The starting design is a 121-residue nanobody that sits against helices and loops of a DUF4248 domain-containing protein from Parabacteroides, touching it with all three of its binding loops (CDRs). Nothing here is measured: every structure and every effect on binding is predicted.

The target's sequence is: MKIQTYSTKELAMMYFDSEPSSSTRQLKSWIERNKELKIKLIANGYSNRQRIWTPKQVELLFHYLGEP

The starting nanobody's sequence is: ELQLVESGGGLVQAGGSLTVSCAASGSTDGILSMGWSRQAPGKERELVAEIRRGGRTNYADTVKGRFTISRDNAKNTLYLQMNSLKPEDTAMYYCAAKVLGLVGPDYTEYWGQGTQVTVSG

Here is the predicted structure of the unmutated complex.
Amino acid sequence: MKIQTYSTKELAMMYFDSEPSSSTRQLKSWIERNKELKIKLIANGYSNRQRIWTPKQVELLFHYLGEP
Amino acid sequence: ELQLVESGGGLVQAGGSLTVSCAASGSTDGILSMGWSRQAPGKERELVAEIRRGGRTNYADTVKGRFTISRDNAKNTLYLQMNSLKPEDTAMYYCAAKVLGLVGPDYTEYWGQGTQVTVSG
Repeated sequence: MKIQTYSTKELAMMYFDSEPSSSTRQLKSWIERNKELKIKLIANGYSNRQRIWTPKQVELLFHYLGEP
Repeated sequence: ELQLVESGGGLVQAGGSLTVSCAASGSTDGILSMGWSRQAPGKERELVAEIRRGGRTNYADTVKGRFTISRDNAKNTLYLQMNSLKPEDTAMYYCAAKVLGLVGPDYTEYWGQGTQVTVSG
């Protein structure tokens, strides 16, 4: 997978095979479960309501959760 | 804890087909991916196929085009459909799951007991 900008919806639907709102909820739940990931994402500007992910945030996500 | 139980192995003639299954029970909500690995006598275990939670699949080159991994989320069951079987496919087939870590990028890997597939001819 390329490290690039993605929307929250795009990332969630790549990780889960559910409807967009359900997939987004599941992605946020997985981020909450991994405390180190959450801390590092926040340090890199993550907010729970963000719609667009930076390449750095995507890199962190893929490192901790594996590529979708 | 997560439990994985394989079934469906057996003896099959070269060129034949076989489906193996893996029933998952217990804590399934953190599963990142599930997959099949195989180990023939005297060889190292090798990844055969993997399916990620979002549906993306990956196959070893040696089985690509012949094997299909799939899952039924309602039954928490993983499948491997094996077609055009060769004697070289003879091995113990293991189901595995990678489960999300709670702190770092680690994951916990759970394995089943394996099911034997023997291809003759």

Numbering runs sequentially along each chain and follows no antibody scheme. In CDR1, Asp29 forms a salt bridge with target Arg33 and a backbone hydrogen bond to target Trp30, while Leu32 rests on target Trp30 and Leu65. In CDR2, Arg53 lies against target Phe16 and Trp30, and Arg52, Gly54 and Arg56 hydrogen-bond to the target's backbone. In CDR3, Leu100 also meets target Trp30, residues 101 to 104 bond through their backbone to target Asn34, Lys35 and Glu36, and Pro105 leans on target His63 and Tyr64.

Each variant carries substitutions in the binder and is built on, and compared with, the best design so far, called the reference.

Would you expect p.Val103His to destabilise the binder–target complex? No, its predicted stability stays about the same. Binder Val103 makes a backbone-to-backbone hydrogen bond with target Glu36, whereas histidine only grazes target Asn34 and Glu36. The contacts do not explain why losing the bond costs nothing evident. The starting design remains the reference.

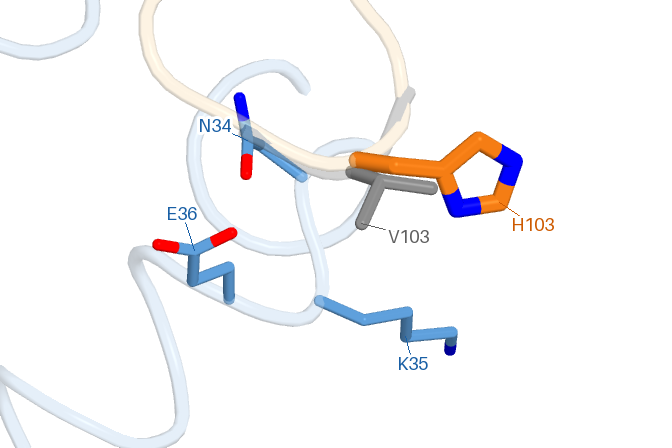
The p.Val103His site, with the old side chain in gray, the new one in orange, and target Asn34, Lys35 and Glu36 in blue. In every panel, a dashed line is a polar contact in that particular model; only those that persist from model to model count as bonds in the text.

Does the variant with p.Gly54Lys and p.Gly101Tyr bind more tightly than the reference? No, it is predicted to bind less tightly. The two binder glycines make backbone hydrogen bonds to target Tyr15 and Asn34, respectively, and without them the nanobody cannot be placed reliably. Large side chains may obstruct these close approaches, though neither substitution can be blamed individually.

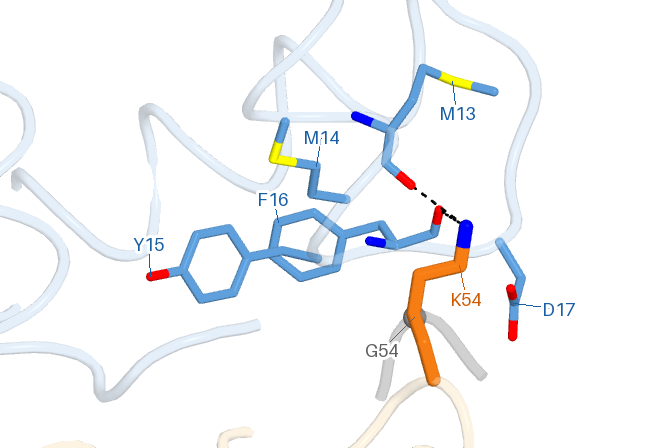
The p.Gly54Lys site beside target residues Met13 to Asp17.

Is p.Val103Gln likely to strengthen binding? No, it is predicted to be neutral. Glutamine keeps valine's backbone hydrogen bond with target Glu36, an interaction that needs no particular side chain. Valine stays.

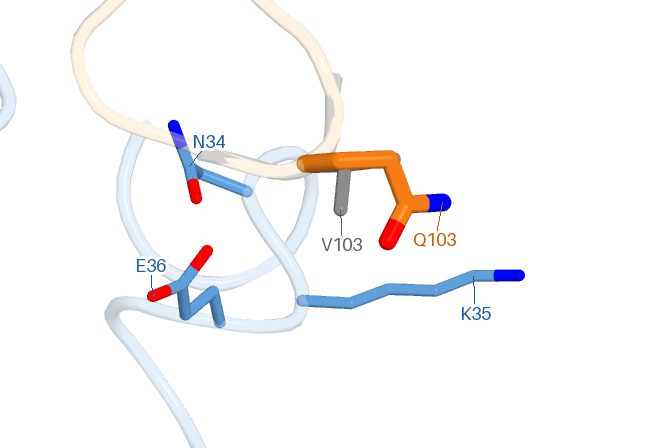
The p.Val103Gln site with target Asn34, Lys35 and Glu36.

Would dropping p.Arg52Lys from the panel mean missing a better binder? Yes, it is predicted to bind better. Lysine preserves arginine's hydrogen bond to the backbone of target Glu67 and adds packing against target Pro68. Elsewhere, binder Val103 now nestles against target Glu36. Lysine's smaller charged tip may fit the end of the target chain more easily. This variant becomes the reference.

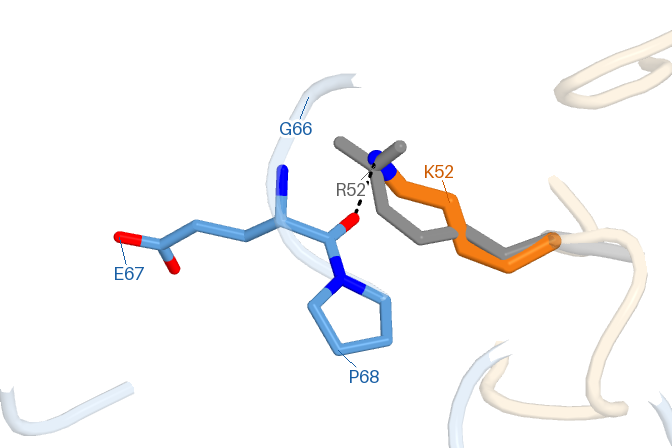
The p.Arg52Lys site with target Gly66, Glu67 and Pro68.

Would the p.Leu100Glu variant be a stronger or a weaker candidate? Far weaker, the prediction suggests. In the reference, binder Leu100 lies against target Trp30 and Arg33; with glutamate, no dependable binding arrangement emerges. Burying a charge beside the tryptophan ring probably costs more than the nearby arginine could repay.

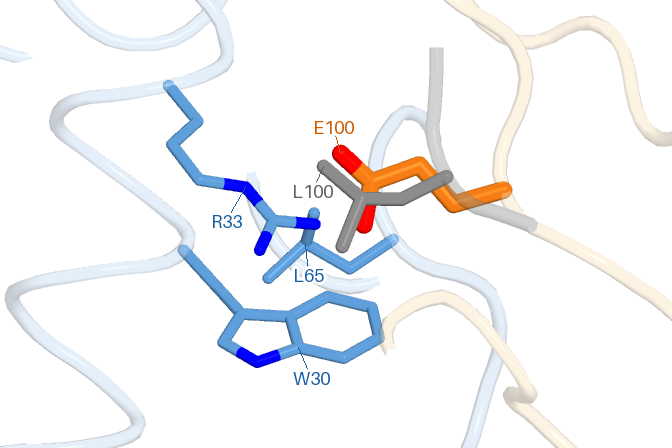
The p.Leu100Glu site with target Trp30, Arg33 and Leu65.

If p.Arg53Leu and p.Gly101Tyr were made together, would you call the result a stronger or weaker binder? Much weaker, as modelled. Binder Arg53 normally covers target Phe16 and Trp30, and binder Gly101 bonds to target Asn34, but this variant's position on the target is uncertain. Arginine's flat, charged end suits aromatic rings in a way leucine cannot copy, although the tyrosine could equally be responsible.

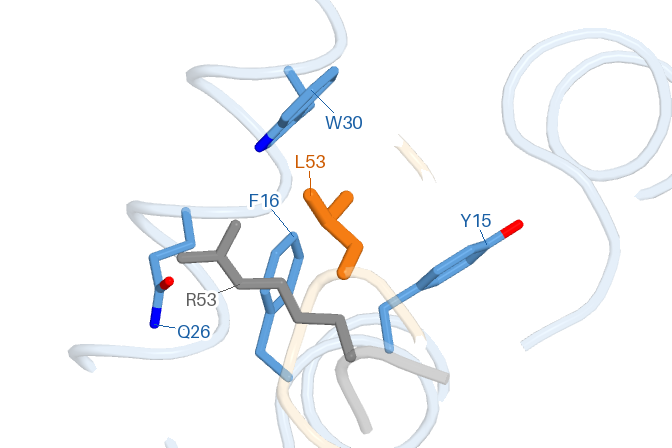
The p.Arg53Leu site with target Tyr15, Phe16, Gln26 and Trp30.

Would you expect p.Gly104His to destabilise the complex? Yes, the predicted destabilisation is large. Binder Gly104 hydrogen-bonds through its backbone to target Asn34, and the histidine variant finds no convincing fit. Glycine takes little room and allows unusual backbone angles, either of which may matter here.

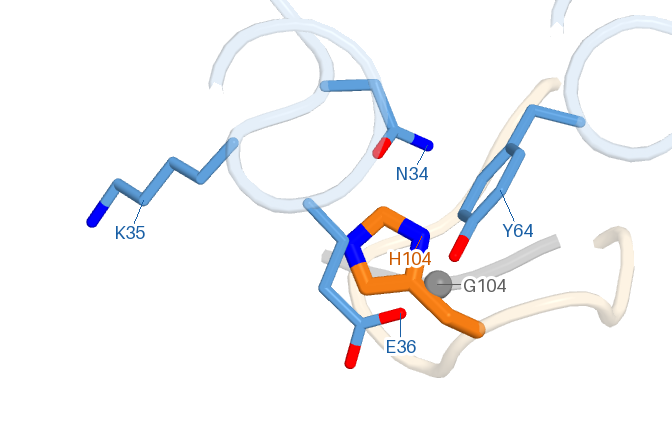
The p.Gly104His variant laid onto the reference pose, with target Asn34, Lys35, Glu36 and Tyr64.

Does the p.Gly54Leu variant bind more tightly than the reference? No, it is predicted to bind far less tightly. Binder Gly54 pairs backbone to backbone with target Tyr15, while leucine leaves the binding arrangement unresolved. This time position 54 changes alone, which supports the inference that it has little room for a bulky side chain.

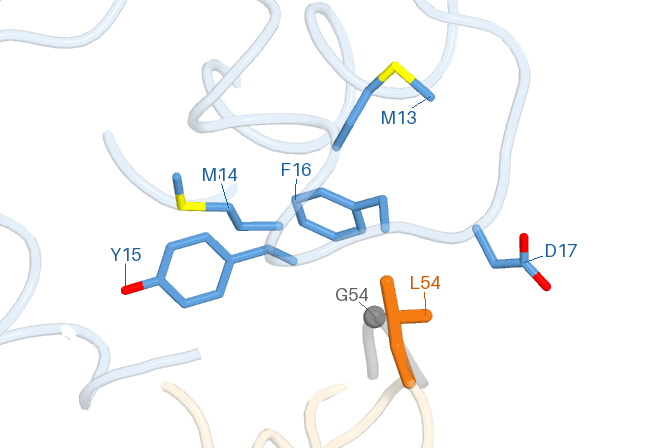
The p.Gly54Leu site beside target residues Met13 to Asp17.

Is p.Leu100Tyr likely to strengthen binding? No, it is expected to weaken it. Tyrosine touches target Leu65 in place of leucine's partners, target Trp30 and Arg33, and binder Asp29 loses its backbone hydrogen bond to target Trp30. The larger ring seems unable to occupy leucine's niche.

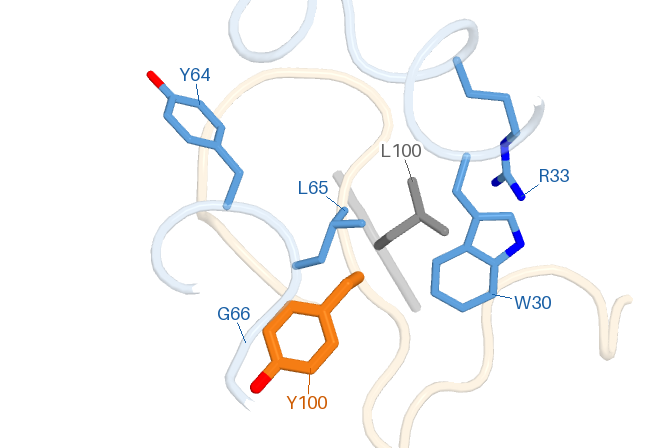
The p.Leu100Tyr site with target Trp30, Arg33, Tyr64 and Leu65.

Would dropping the variant with p.Tyr107Asn and p.Thr108Pro mean missing a better binder? Yes, its predicted binding is far better. Neither original residue has a steady contact with the target. Binder Asn107 now hydrogen-bonds to the backbone of target Tyr64, while binder Pro108 still has no lasting contact. The short amide suits a backbone partner and proline may stiffen the loop, but their contributions cannot be separated here. Both enter the reference.

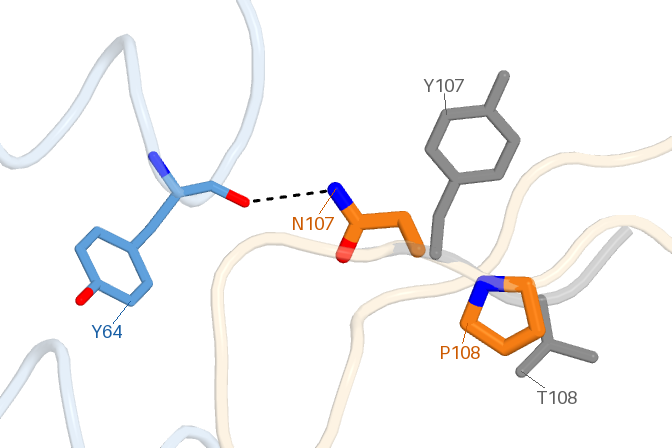
The p.Tyr107Asn and p.Thr108Pro sites with target Tyr64.

Would the variant with p.Leu100Phe and p.Leu102Trp be a stronger or a weaker candidate? Far weaker, by prediction. Binder Phe100 keeps target Trp30 and trades target Arg33 for Asn34 and Leu65. Binder Trp102 meets target Trp30 and Arg33 but lacks leucine's backbone bond with target Lys35. Although binder Leu32 gains contact with target Leu65, binder Asp29 loses its bond to target Trp30, and binder Val103 loses both its bond and its packing with target Glu36. Together, the rings seem to pull CDR3 out of alignment.

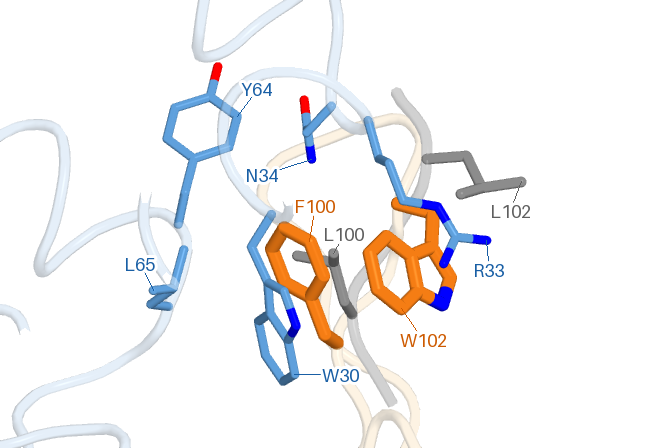
The p.Leu100Phe and p.Leu102Trp sites with target Trp30, Arg33, Asn34, Tyr64 and Leu65.

If p.Val103Leu were made, would you call the result a stronger or weaker binder? Much weaker, as computed. Leucine retains the backbone bond with target Glu36 but loses valine's packing against it. Histidine and glutamine were tolerated before that packing appeared, so the position may have become more selective, though this small contact change hardly explains so large a loss.

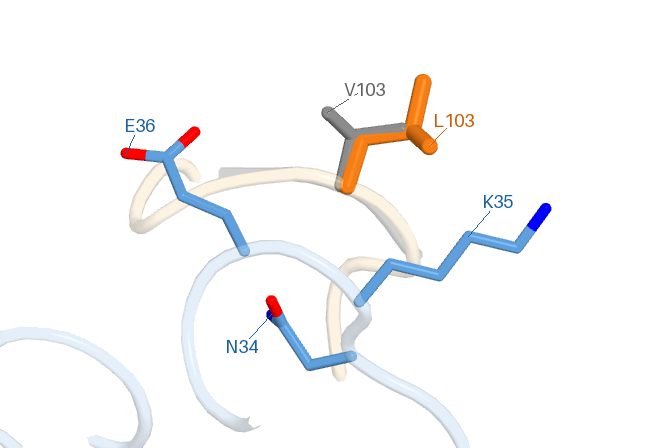
The p.Val103Leu site with target Asn34, Lys35 and Glu36.

Would you expect p.Leu32Gln to destabilise the complex? Yes, the modelled complex is less stable. In the current reference, binder Leu32 rests on target Trp30. Glutamine keeps that contact, reaches target Leu65 and hydrogen-bonds to its backbone, so the contacts alone do not explain the decline. Perhaps stripping water from the amide costs more than the new bond returns.

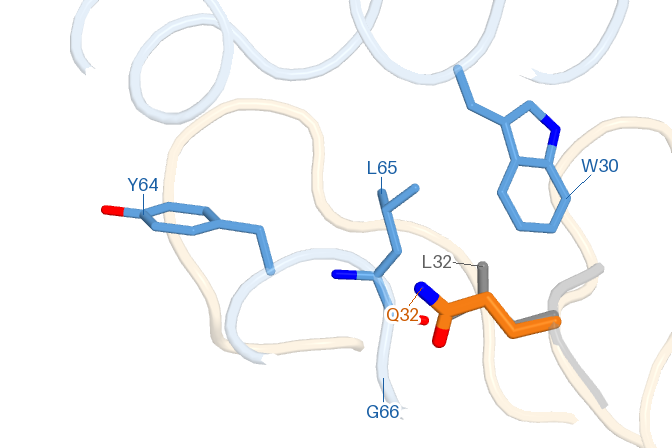
The p.Leu32Gln site with target Trp30, Tyr64, Leu65 and Gly66.

Does the variant with p.Arg56Tyr and p.Gly104Leu bind more tightly than the reference? No, it is predicted to bind far less tightly. Binder Arg56 bonds to the backbone of target Pro68, and binder Gly104 to target Asn34; the variant has no trustworthy placement. The earlier histidine result makes position 104 a plausible cause, leaving the tyrosine's share unknown.

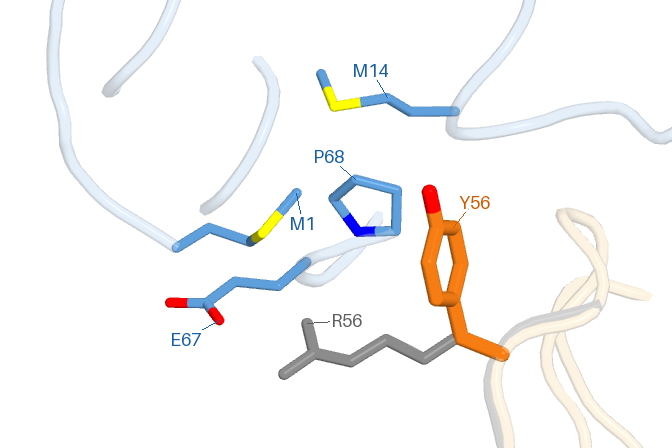
The p.Arg56Tyr site laid onto the reference pose, with target Met1, Met14, Glu67 and Pro68.

Is p.Gly30Asp likely to strengthen binding? Yes, stronger binding is predicted. Binder Gly30 only brushes target Trp30 and Arg33, whereas aspartate forms a salt bridge with that arginine. Binder Asp29 gives up its own bridge to target Arg33 and its backbone bond to target Trp30. The bridge thus moves along by one residue, perhaps to a better angle. This variant becomes the reference.

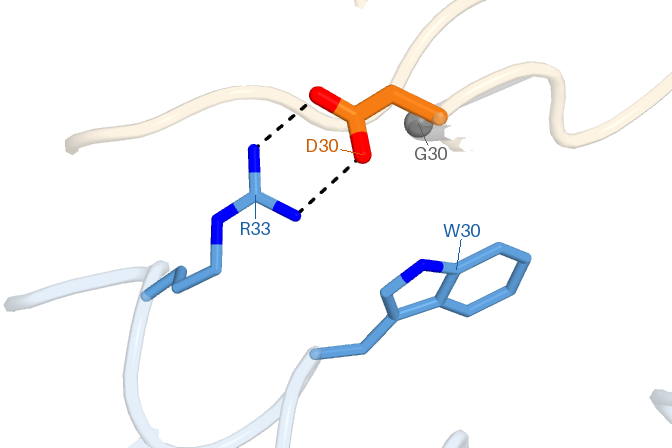
The p.Gly30Asp site with target Trp30 and Arg33.

Would dropping p.Asn107Asp from the panel mean missing a better binder? No, predicted binding declines sharply. Asparagine's hydrogen bond to the backbone of target Tyr64 disappears, and aspartate merely skims target Tyr64, Leu65 and Gly66. The two side chains are nearly the same size, but only the amide can donate a hydrogen bond to a backbone carbonyl, which probably explains the difference.

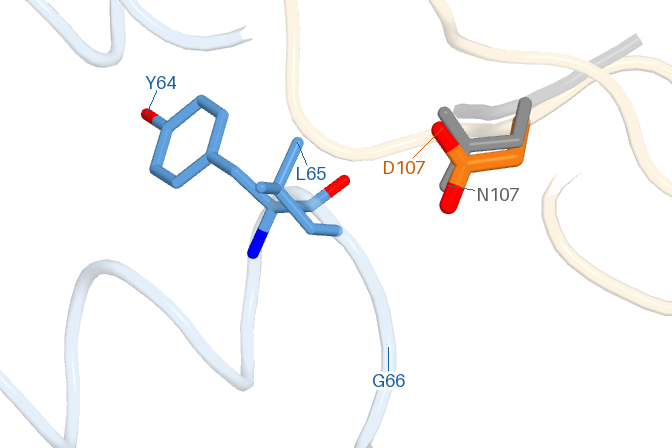
The p.Asn107Asp site with target Tyr64, Leu65 and Gly66.

Would the p.Arg56Ser variant be a stronger or a weaker candidate? Far weaker, the prediction suggests. Serine still bonds to the backbone of target Pro68 but lacks arginine's contact with target Met1. Binder Gly54 also loses its bond with target Tyr15, while binder Leu32 gains contact with target Leu65. Arginine's long side chain may help seat the whole of CDR2.

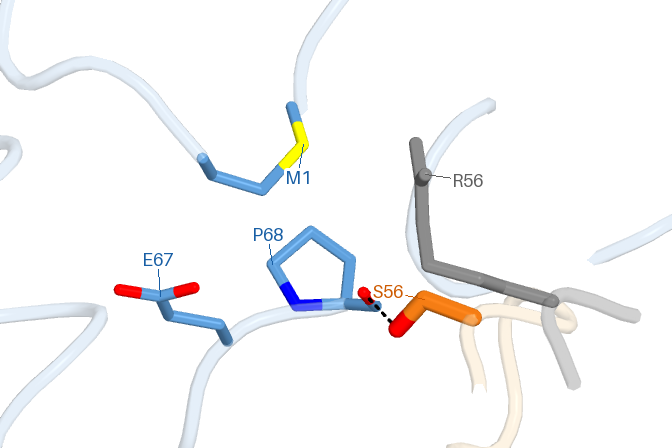
The p.Arg56Ser site with target Met1, Glu67 and Pro68.

If p.Asp29Lys and p.Gly101Glu were made together, would you call the result a stronger or weaker binder? Much weaker, as modelled. Binder residue 29 scarcely reaches target Trp30 either way, and binder Glu101 keeps glycine's backbone bond to target Asn34. Only the packing of binder Val103 against target Glu36 is lost. Altered charge or loop strain could contribute, but the contacts do not single out either substitution.

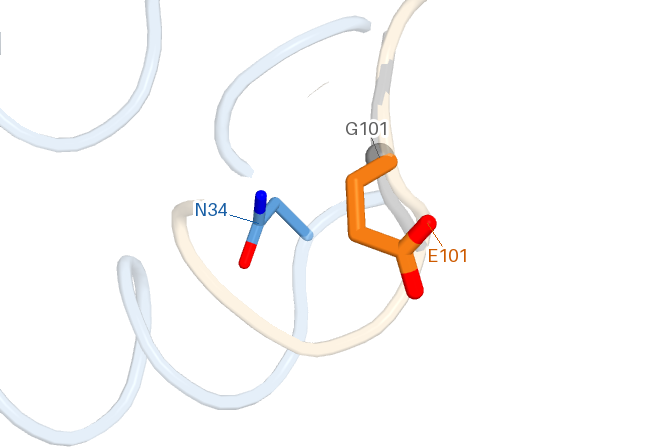
The p.Gly101Glu site with target Asn34.

Would you expect p.Leu32Ser to destabilise the complex? Yes, a large loss of stability is predicted. Serine still touches target Trp30, but binder Leu100 no longer packs against target Arg33, nor binder Val103 against target Glu36. Taken with the glutamine result, this suggests that position 32 needs nonpolar bulk, possibly to brace CDR3.

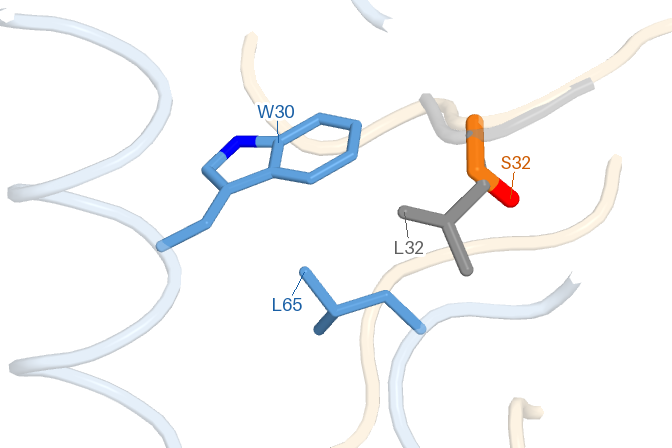
The p.Leu32Ser site with target Trp30 and Leu65.

The best design in the series carries p.Gly30Asp, p.Arg52Lys, p.Tyr107Asn and p.Thr108Pro, and is predicted to bind far better than the starting design.

Its sequence is: ELQLVESGGGLVQAGGSLTVSCAASGSTDDILSMGWSRQAPGKERELVAEIKRGGRTNYADTVKGRFTISRDNAKNTLYLQMNSLKPEDTAMYYCAAKVLGLVGPDNPEYWGQGTQVTVSG

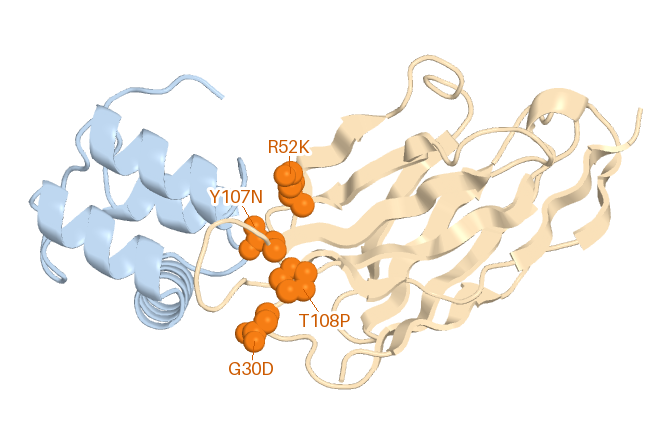
The whole final complex, with the target in pale blue, the binder in pale orange, and side chains that differ from the start as orange spheres.

The predictions favor a binder that surrounds target Trp30 with leucines at positions 32 and 100, alongside binder Arg53. Around that core, they favor aspartate at 30 to pair with target Arg33, lysine at 52 and arginine at 56 to hold the target's final residues, and asparagine at 107, accompanied by proline at 108, to bond to the backbone of target Tyr64. Backbone bonds to target Tyr15 and to target Asn34 through Glu36 carry much of the rest, and the best design makes them with glycines at 54, 101 and 104, leucine at 102 and valine at 103.

The predictions argue against polar replacements at binder position 32, charge or aromatic bulk at 100, large side chains at 54 and 104, serine at 56, leucine at 103 and aspartate at 107. Replacing binder Gly101 also looks risky, although it is never changed alone. Extra contacts are no guarantee of better predicted binding, especially when they displace the backbone hydrogen bonds.